Scientist: A methionine sits among aspartates and glutamates at this site on a bacterial tRNA adenosine deaminase. The target sequence is: MADETLEFALLSWRDDGQWRISQLPDEATSDIGLVLDALRAQQVDGGAIALLAIDDQFFIIIRQIGAKMQMVLSDVMAALDYEIAAEVLELSDIEFPAEDDADEPAGDLNIFADLGLDAMELQMICDDDELYPEEQLDVIARRIGFGDIYSEVIENL

Our starting minibinder has 81 residues: PSLEEIREGYSLRKLKKFYDKVDDKFDEIDSEKEASRLIRDAEIKLNFLKDFNSPEIKEYRSKAKDLLGRLLELEEEFRNQ

Predicted starting complex, target first:
């Protein structure tokens, strides 16, 4: 198989009440500028959501609604080994991990509170060691409303 | 502690969690695709430890390489079915 781990970048948005999803270029998993450009280009009410899974090790979520940008990094320690994770911390003005930051998510955990997934629930999903990042994103997508189309896209990667 | 010491502790912790999970549930691996995914995951985690040589790192590197060997044999068994 060409891909042993699951790695992707997806863009989701709501258009006239319907959730839509598309795959971003493969390069977006290592170039946050491409992700930000895609978010900005998606000018719809309710904004757009980028979902990234990297190397089966962690996920990143970036949501933009107008001028407001919210980011979540599922494991703050990923910044030690992955430049894109370090860029998320920098863009969020979050200090680089310290000795006692063991396996904590970072960013705005209220990113989907308006869609019914509160910060405590998101924390619990990030903390679930039994799930791969794409499975954690599947739980998130189902809770906020687009799990079926997410699952379909993942099956066809 | 230095950044490298923090990185060493984190990388070891991730490998330990991976090893314990996969070893505990080894008999539940039921496809070539799942085995290949775990092999790649193990390789990534081993790579993050490559520059560290404390006794505990050496111990878990050895354990993880043994597990990787078991996963490679399992992958081959599925491929030949």
């Amino acid at each position: 198989m060409a891909d042993e781990t699951l790695e992707f970048a997806l863009l989701s948005w709501r258009d006239d009440g319907q959730w839509r999803i598309s795959q971003l270029p493969d390069e977006a998993t290592s170039d946050i500028g491409l992700v930000l450009d895609a978010l900005r280009a998606q000018q719809v009410d309710g904004g757009a959501i980028a979902l990234l899974a990297i190397d089966d090790q962690f996920f990143i979520i970036i949501r933009q609604i107008g001028a407001k940008m919210q980011m979540v990094l599922s494991d703050v320690m990923a910044a030690l080994d992955y430049e894109i994770a370090a860029e998320v911390l920098e863009l969020s003005d979050i200090e680089f991990p310290a000795e006692d930051d063991a396996d904590e998510p970072a960013g705005d955990l209220n990113i989907f509170a308006d869609l019914g997934l509160d910060a405590m629930e998101l924390q619990m999903i990030c903390d679930d060691d039994e799930l791969y990042p794409e499975e954690q994103l599947d739980v998130i997508a189902r809770r906020i409303g687009f799990g079926d189309i997410y699952s379909e896209v993942i099956e066809n990667l | 502690p230095s950044l490298e010491e923090i990185r060493e502790g984190y990388s070891l912790r991730k490998l330990k969690k991976f090893y314990d999970k996969v070893d505990d549930k080894f008999d539940e691996i039921d496809s070539e695709k799942e085995a290949s995914r775990l092999i790649r995951d193990a390789e990534i985690k081993l790579n993050f430890l490559k520059d560290f040589n404390s006794p505990e790192i050496k111990e878990y590197r050895s354990k993880a390489k043994d597990l990787l060997g078991r996963l490679l044999e399992l992958e081959e068994e599925f491929r030949n079915q």

How do they meet?

Colleague: Every structure and change in binding here is computed, not measured. The binder's first helix covers that methionine, target M77, and pairs basic side chains with the surrounding acids. Its second helix lies against target E4, T5, Q57 and Y132. Each mutant is compared with the parent, the best design so far, and replaces it only if predicted to bind better.

Scientist: In the first helix, binder Y10 hydrogen-bonds to target D75 and rests against D75, M77 and L80. Does Y10K weaken or strengthen the grip?

Colleague: It is predicted to weaken it greatly, and no reliable pose emerges. Lysine's charge probably cannot replace a ring that both covers nonpolar side chains and positions a hydroxyl.

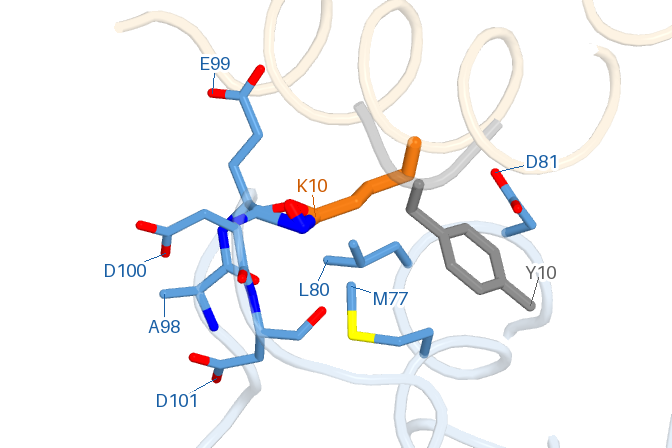
Y10K is shown with the old side chain gray, the new one orange, and target M77, L80, D81 and A98 through D101 blue. Throughout, dashed lines are the polar contacts of just the one model drawn; the text counts only contacts that most of the models share.

Scientist: Binder P1, at the chain's tip, contacts target E99, while K33 in the second helix has no steady partner. Is P1V+K33F favourable or unfavourable?

Colleague: Unfavourable, by prediction. V1 only grazes E99 and F33 finds no partner, although binder R37 gains contact with target L6. Neither mutation can be blamed separately.

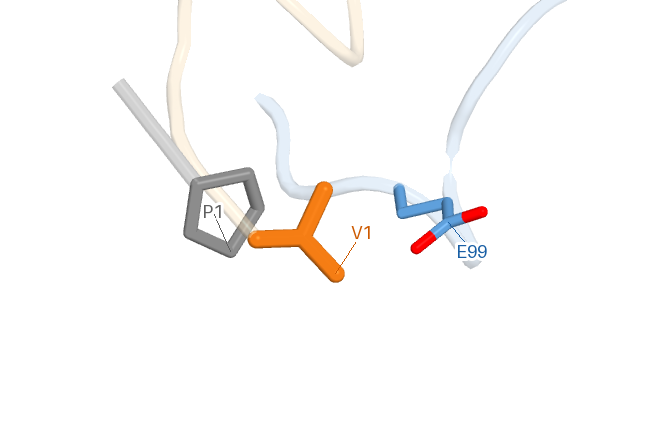
P1V is shown beside target E99.

Scientist: Neither E28 in the binder's first helix nor N53 in a loop steadily touches the target. Does E28D+N53D hurt binding?

Colleague: No, it is predicted to help, and this becomes the parent. Neither aspartate makes a steady target contact, so the contacts don't explain the gain.

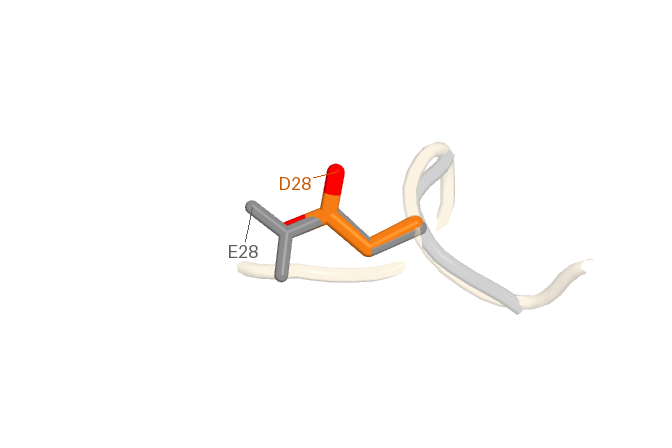
E28D is shown with no target residue close enough to draw.

Scientist: Binder R13, in the first helix, forms a salt bridge with target D103. Does R13L loosen or tighten the grip?

Colleague: The modelled grip loosens sharply. Leucine only brushes D103, and losing the charge pair is a likely cost.

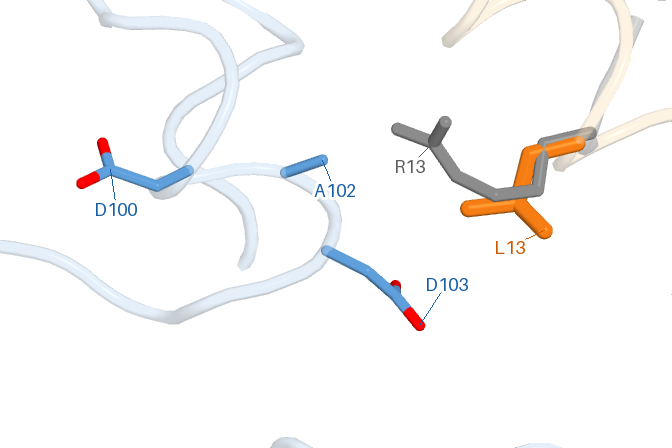
R13L appears with target D100, A102 and D103.

Scientist: Binder K25, in the first helix, pairs with target E130, and D41, in the second, hydrogen-bonds to target Q57. Is K25H+D41W favourable?

Colleague: It is predicted to be very unfavourable, with no dependable pose. A lost salt bridge, a bulky ring replacing a small polar group, or both could be responsible.

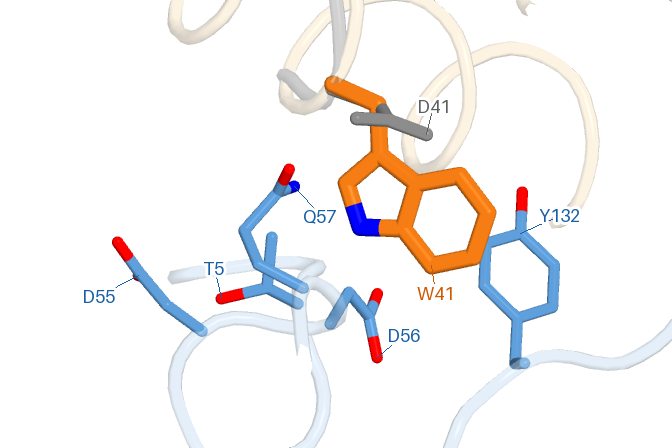
D41W is laid onto the parent's pose near target T5, D55, D56, Q57 and Y132.

Scientist: Early in the first helix, binder L3 leans on target F96. Does L3R hurt binding?

Colleague: No, predicted binding improves, and R3 joins the parent. It keeps F96 and also reaches target L80. Arginine's long stem can pack much as leucine does, while its charge probably suits the acidic surroundings.

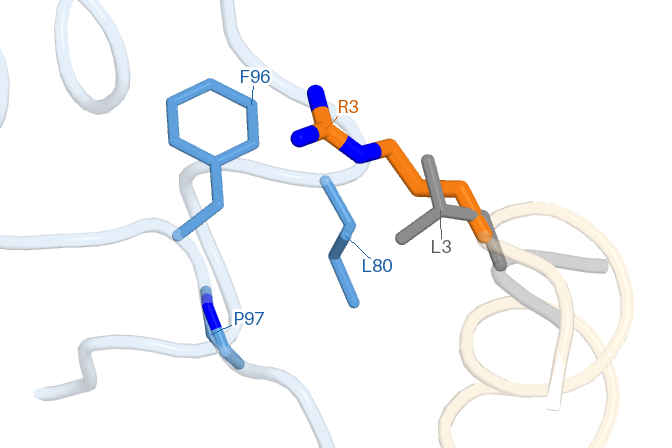
L3R is shown with target L80, F96 and P97.

Scientist: Binder G9, in the same helix, just grazes target D100. Does G9K weaken or strengthen the grip?

Colleague: Neither, the predicted grip is essentially unchanged, so G9 stays. Lysine also only grazes D100, and binder R40 loses target T5. Extra charge without a firm partner seems to add little.

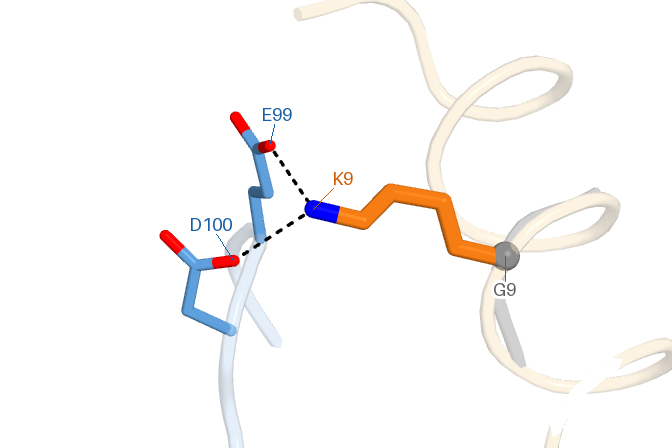
G9K appears beside target E99 and D100.

Scientist: In the parent's second helix, R40 rests on target T5. Is R40Y favourable or unfavourable?

Colleague: Strongly unfavourable in the prediction. The binder shifts, with Y40 against target E130, while binder Y10 and I44 lose their packing on target D75 and D55, respectively. Arginine may help set the helix's position.

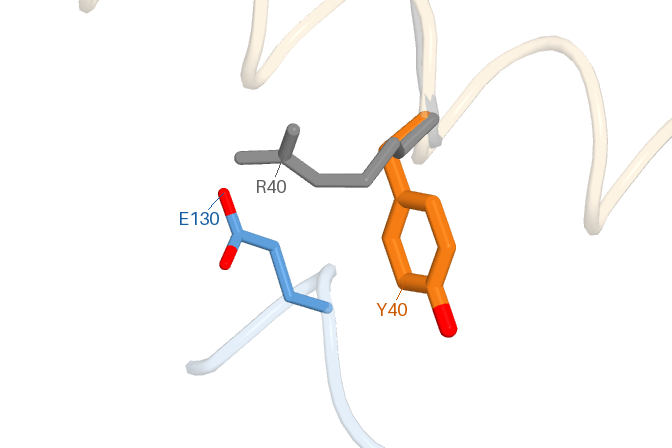
R40Y is shown near target E130, with the old binder laid onto the new pose.

Scientist: Binder R13 now bonds to the backbone of target D100 besides pairing with D103. Does R13M hurt binding?

Colleague: Yes, predicted binding suffers badly. Methionine lies against D103, and binder K14 gains a salt bridge to it, but these apparently cannot replace arginine's polar contacts.

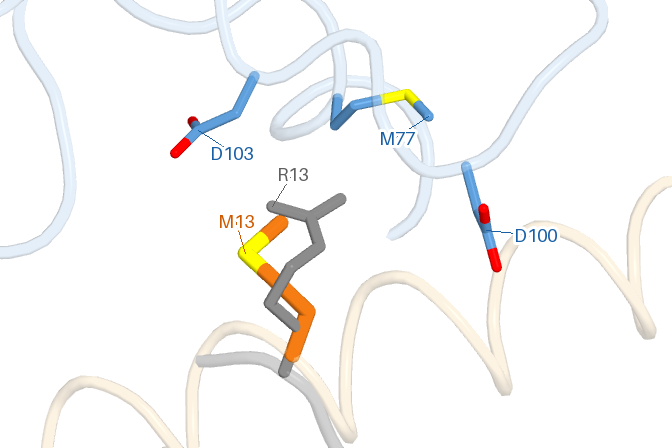
R13M appears with target M77, D100 and D103.

Scientist: Binder I6, in the first helix, sits against target A98 and D100. Does I6Y weaken or strengthen the hold?

Colleague: It weakens the computed hold greatly. Tyrosine touches target M77, L80 and D100 and hydrogen-bonds to the P97 and A98 backbone, but binder R3 loses target F96. The larger ring may crowd its neighbour, costing more than the added contacts return.

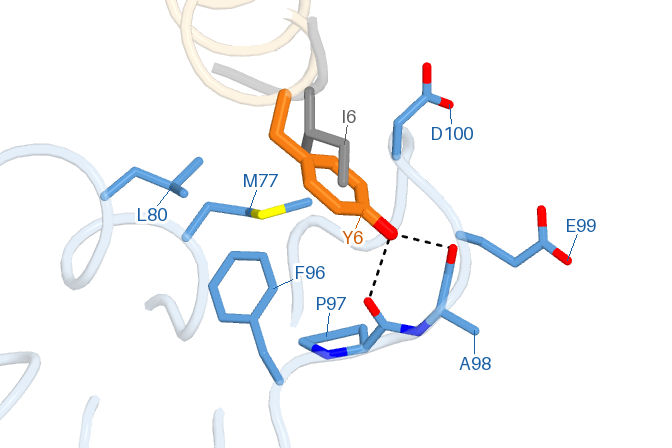
I6Y is shown among target M77, L80 and F96 through D100.

Scientist: Binder D28 still has no steady target contact. Is the reversal, D28E, favourable or unfavourable?

Colleague: Neither; it looks neutral in the prediction, and D28 stays. Glutamate finds no partner either. That suggests N53D supplied the earlier gain, though the parent has changed since.

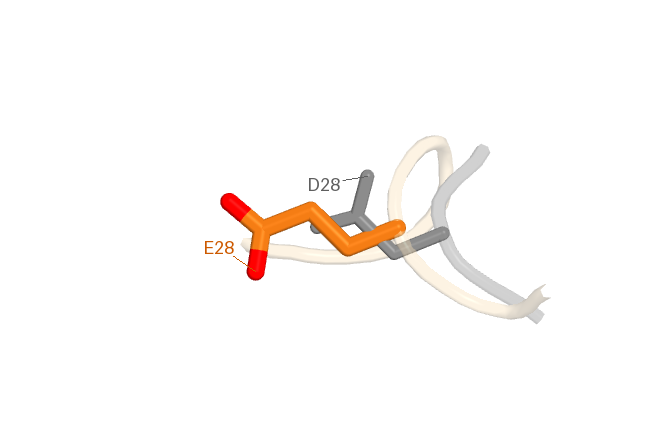
D28E is shown with no target residue within drawing range.

Scientist: Binder R13 holds target D100 and D103, while L38 in the second helix skims target Y132. Does R13Q+L38F hurt binding?

Colleague: No, predicted binding is essentially unchanged, and the parent stays. Q13 hardly reaches D103, but F38 settles against Y132. Binder I6, K14 and D41 gain contacts with target M77, D103 and Y132, respectively, while binder K21 loses its bond to target D129's backbone. The new ring may offset the loss of arginine, or glutamine may be better tolerated here than nonpolar residues.

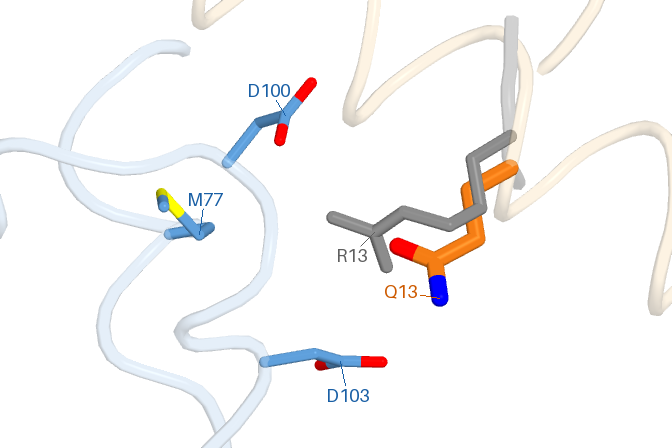
R13Q appears with target M77, D100 and D103.

Scientist: Returning to binder R40, which lies on target T5, does R40I weaken or strengthen the grip?

Colleague: The predicted grip is far weaker. The binder adopts a different pose, with I40 against target E130. Both a ring and a branched side chain move the binder, suggesting that arginine's reach or charge matters.

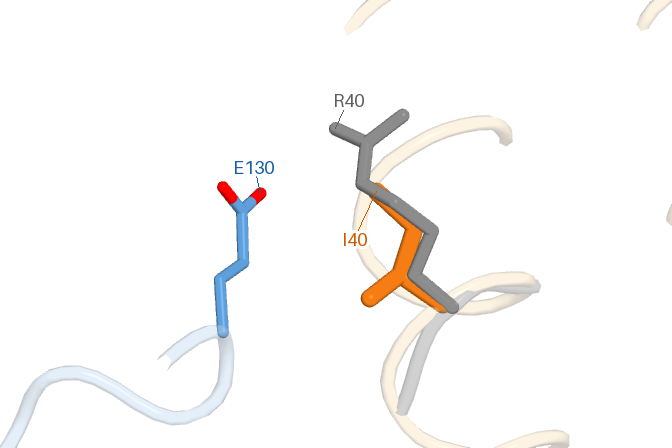
R40I is shown near target E130, with the old binder overlaid on the new pose.

Scientist: Binder I6 contacts target A98 and D100, and Y10 engages target D75 and M77. Is I6L+Y10K favourable?

Colleague: Highly unfavourable, as computed, and without a trustworthy pose. Y10K alone does similar damage in the starting design, so this says little about leucine at position 6.

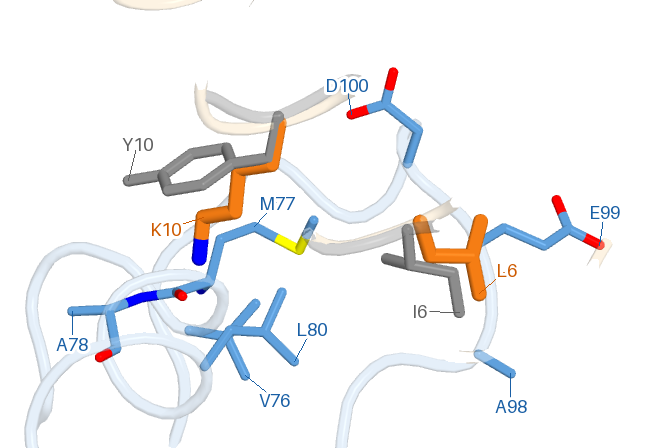
I6L+Y10K is laid onto the parent's pose near target V76, M77, A78, L80 and A98 through D100.

Scientist: In the first helix, binder R7 lies against target L80 and D81, forming a salt bridge with the latter. Does R7Q hurt binding?

Colleague: Yes, it is expected to hurt. Glutamine keeps the L80 packing and hydrogen-bonds to D81 and the L80 backbone. Binder Y10 loses packing on target D75, and R13 loses its bond to target D100. Neutral hydrogen bonds seem an incomplete substitute for the charge pair.

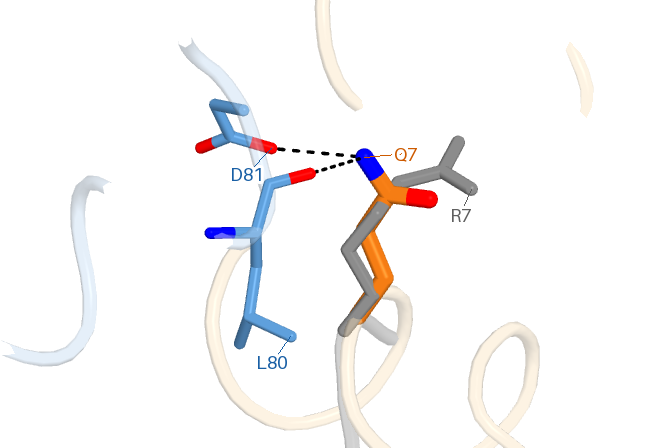
R7Q appears beside target L80 and D81.

Scientist: Binder L38 makes only glancing contact with target Y132. Does L38Y weaken or strengthen the grip?

Colleague: It strengthens the predicted grip and is carried forward. Y38 packs against Y132, as phenylalanine does, so an aromatic ring probably spans the gap better than leucine. Elsewhere, binder I6 trades target A98 for M77 and F96, and binder K17 settles against target D129 as K21 loses its backbone bond there.

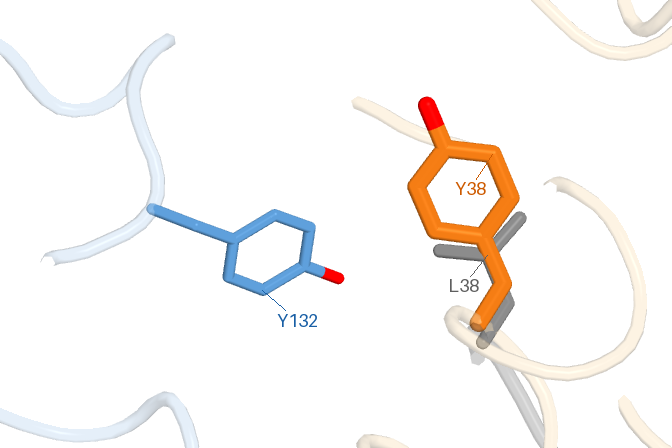
L38Y is shown beside target Y132.

Scientist: Binder R3 touches target L80 and F96, and I44 in the second helix rests on target D55 and Q57. Is R3G+I44Q favourable or unfavourable?

Colleague: Very unfavourable by prediction, with no reliable placement. Glycine removes a packing side chain and may loosen the helix, while glutamine makes a nonpolar contact polar. Their effects can't be separated.

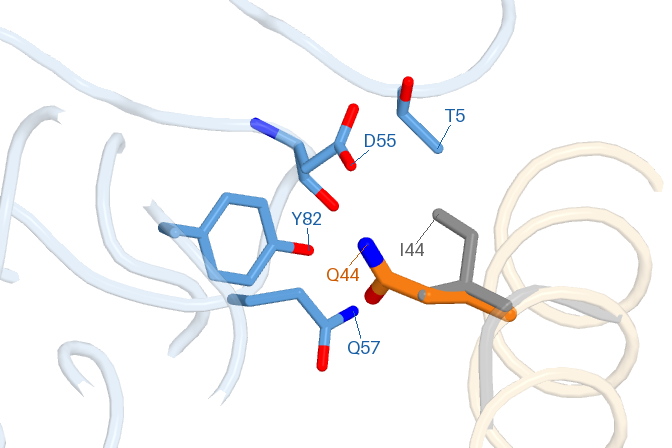
I44Q is laid onto the parent's pose near target T5, D55, Q57 and Y82.

Scientist: Binder K58, in the third helix, has no lasting target contact. Does K58I hurt binding?

Colleague: No, modelled binding is about the same, so K58 stays. Isoleucine has no partner either. Binder R40 trades target T5 for L6, and binder K17 and S36 lose packing on target D129 and E4, apparently with little net effect.

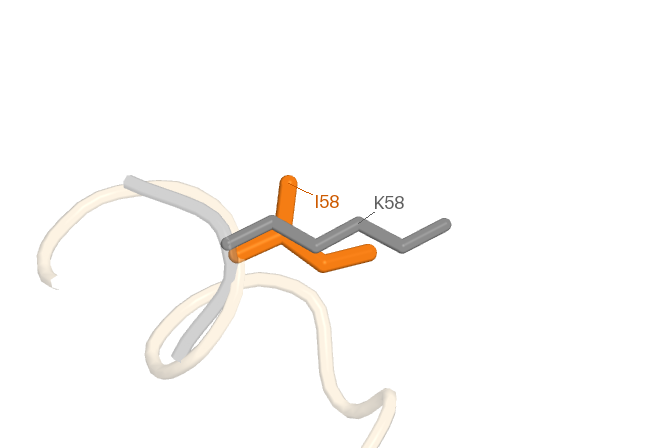
K58I is shown with no target residue near enough to draw.

Scientist: In the second helix, binder R37 forms salt bridges with target D56 and E134 and lies against L6 and Y132. Does R37A weaken or strengthen the grip?

Colleague: It is predicted to weaken it severely. The binder sits differently, with A37 just brushing target E130. Alanine offers neither charge nor reach, so an anchor is probably lost.

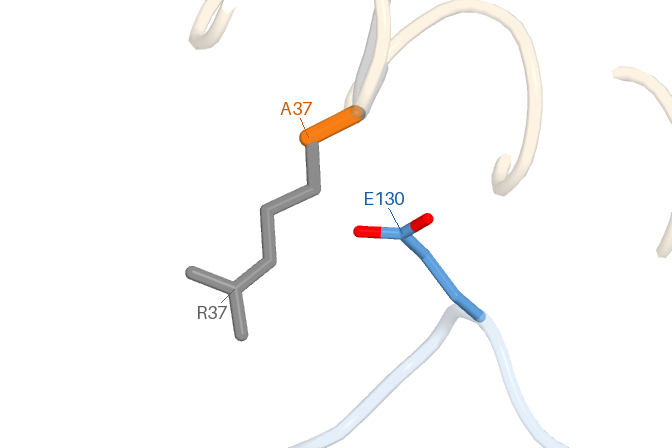
R37A is shown near target E130, with the old binder laid onto the new pose.

Scientist: Which design comes out best overall?

Colleague: The one carrying L3R+E28D+L38Y+N53D. It is predicted to bind far better than the start, with a confidently modelled interface. Its sequence is: PSREEIREGYSLRKLKKFYDKVDDKFDDIDSEKEASRYIRDAEIKLNFLKDFDSPEIKEYRSKAKDLLGRLLELEEEFRNQ

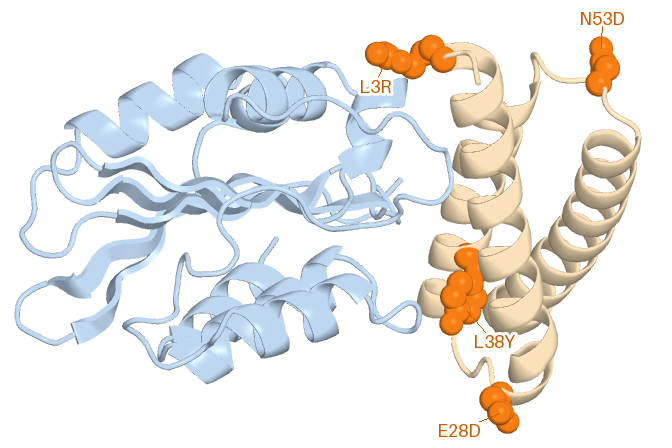
The final complex shows the target in pale blue and the binder in pale orange, with the side chains changed by L3R+E28D+L38Y+N53D as orange spheres.

Scientist: So what does this target want from a binder?

Colleague: The predictions favour long basic side chains placed against particular acids, with packing on the nonpolar patches between them. On the binder's first helix, that means R7 at target D81, R13 at D103, and Y10 covering M77 while bonding to D75. Binder R3 suits target L80 and F96, and position 6 does better with isoleucine than with the larger tyrosine.

On the second helix, they favour R37 between target D56 and E134, R40 beside E4 and T5, and an aromatic residue at position 38 against Y132. Binder K25, D41 and I44 look worth keeping, though the evidence comes only from paired mutations. So does D53, for reasons the contacts don't reveal.

The predictions argue against replacing the interface arginines with nonpolar residues, swapping Y10 for lysine, or assuming that more charge or more contacts will help by themselves.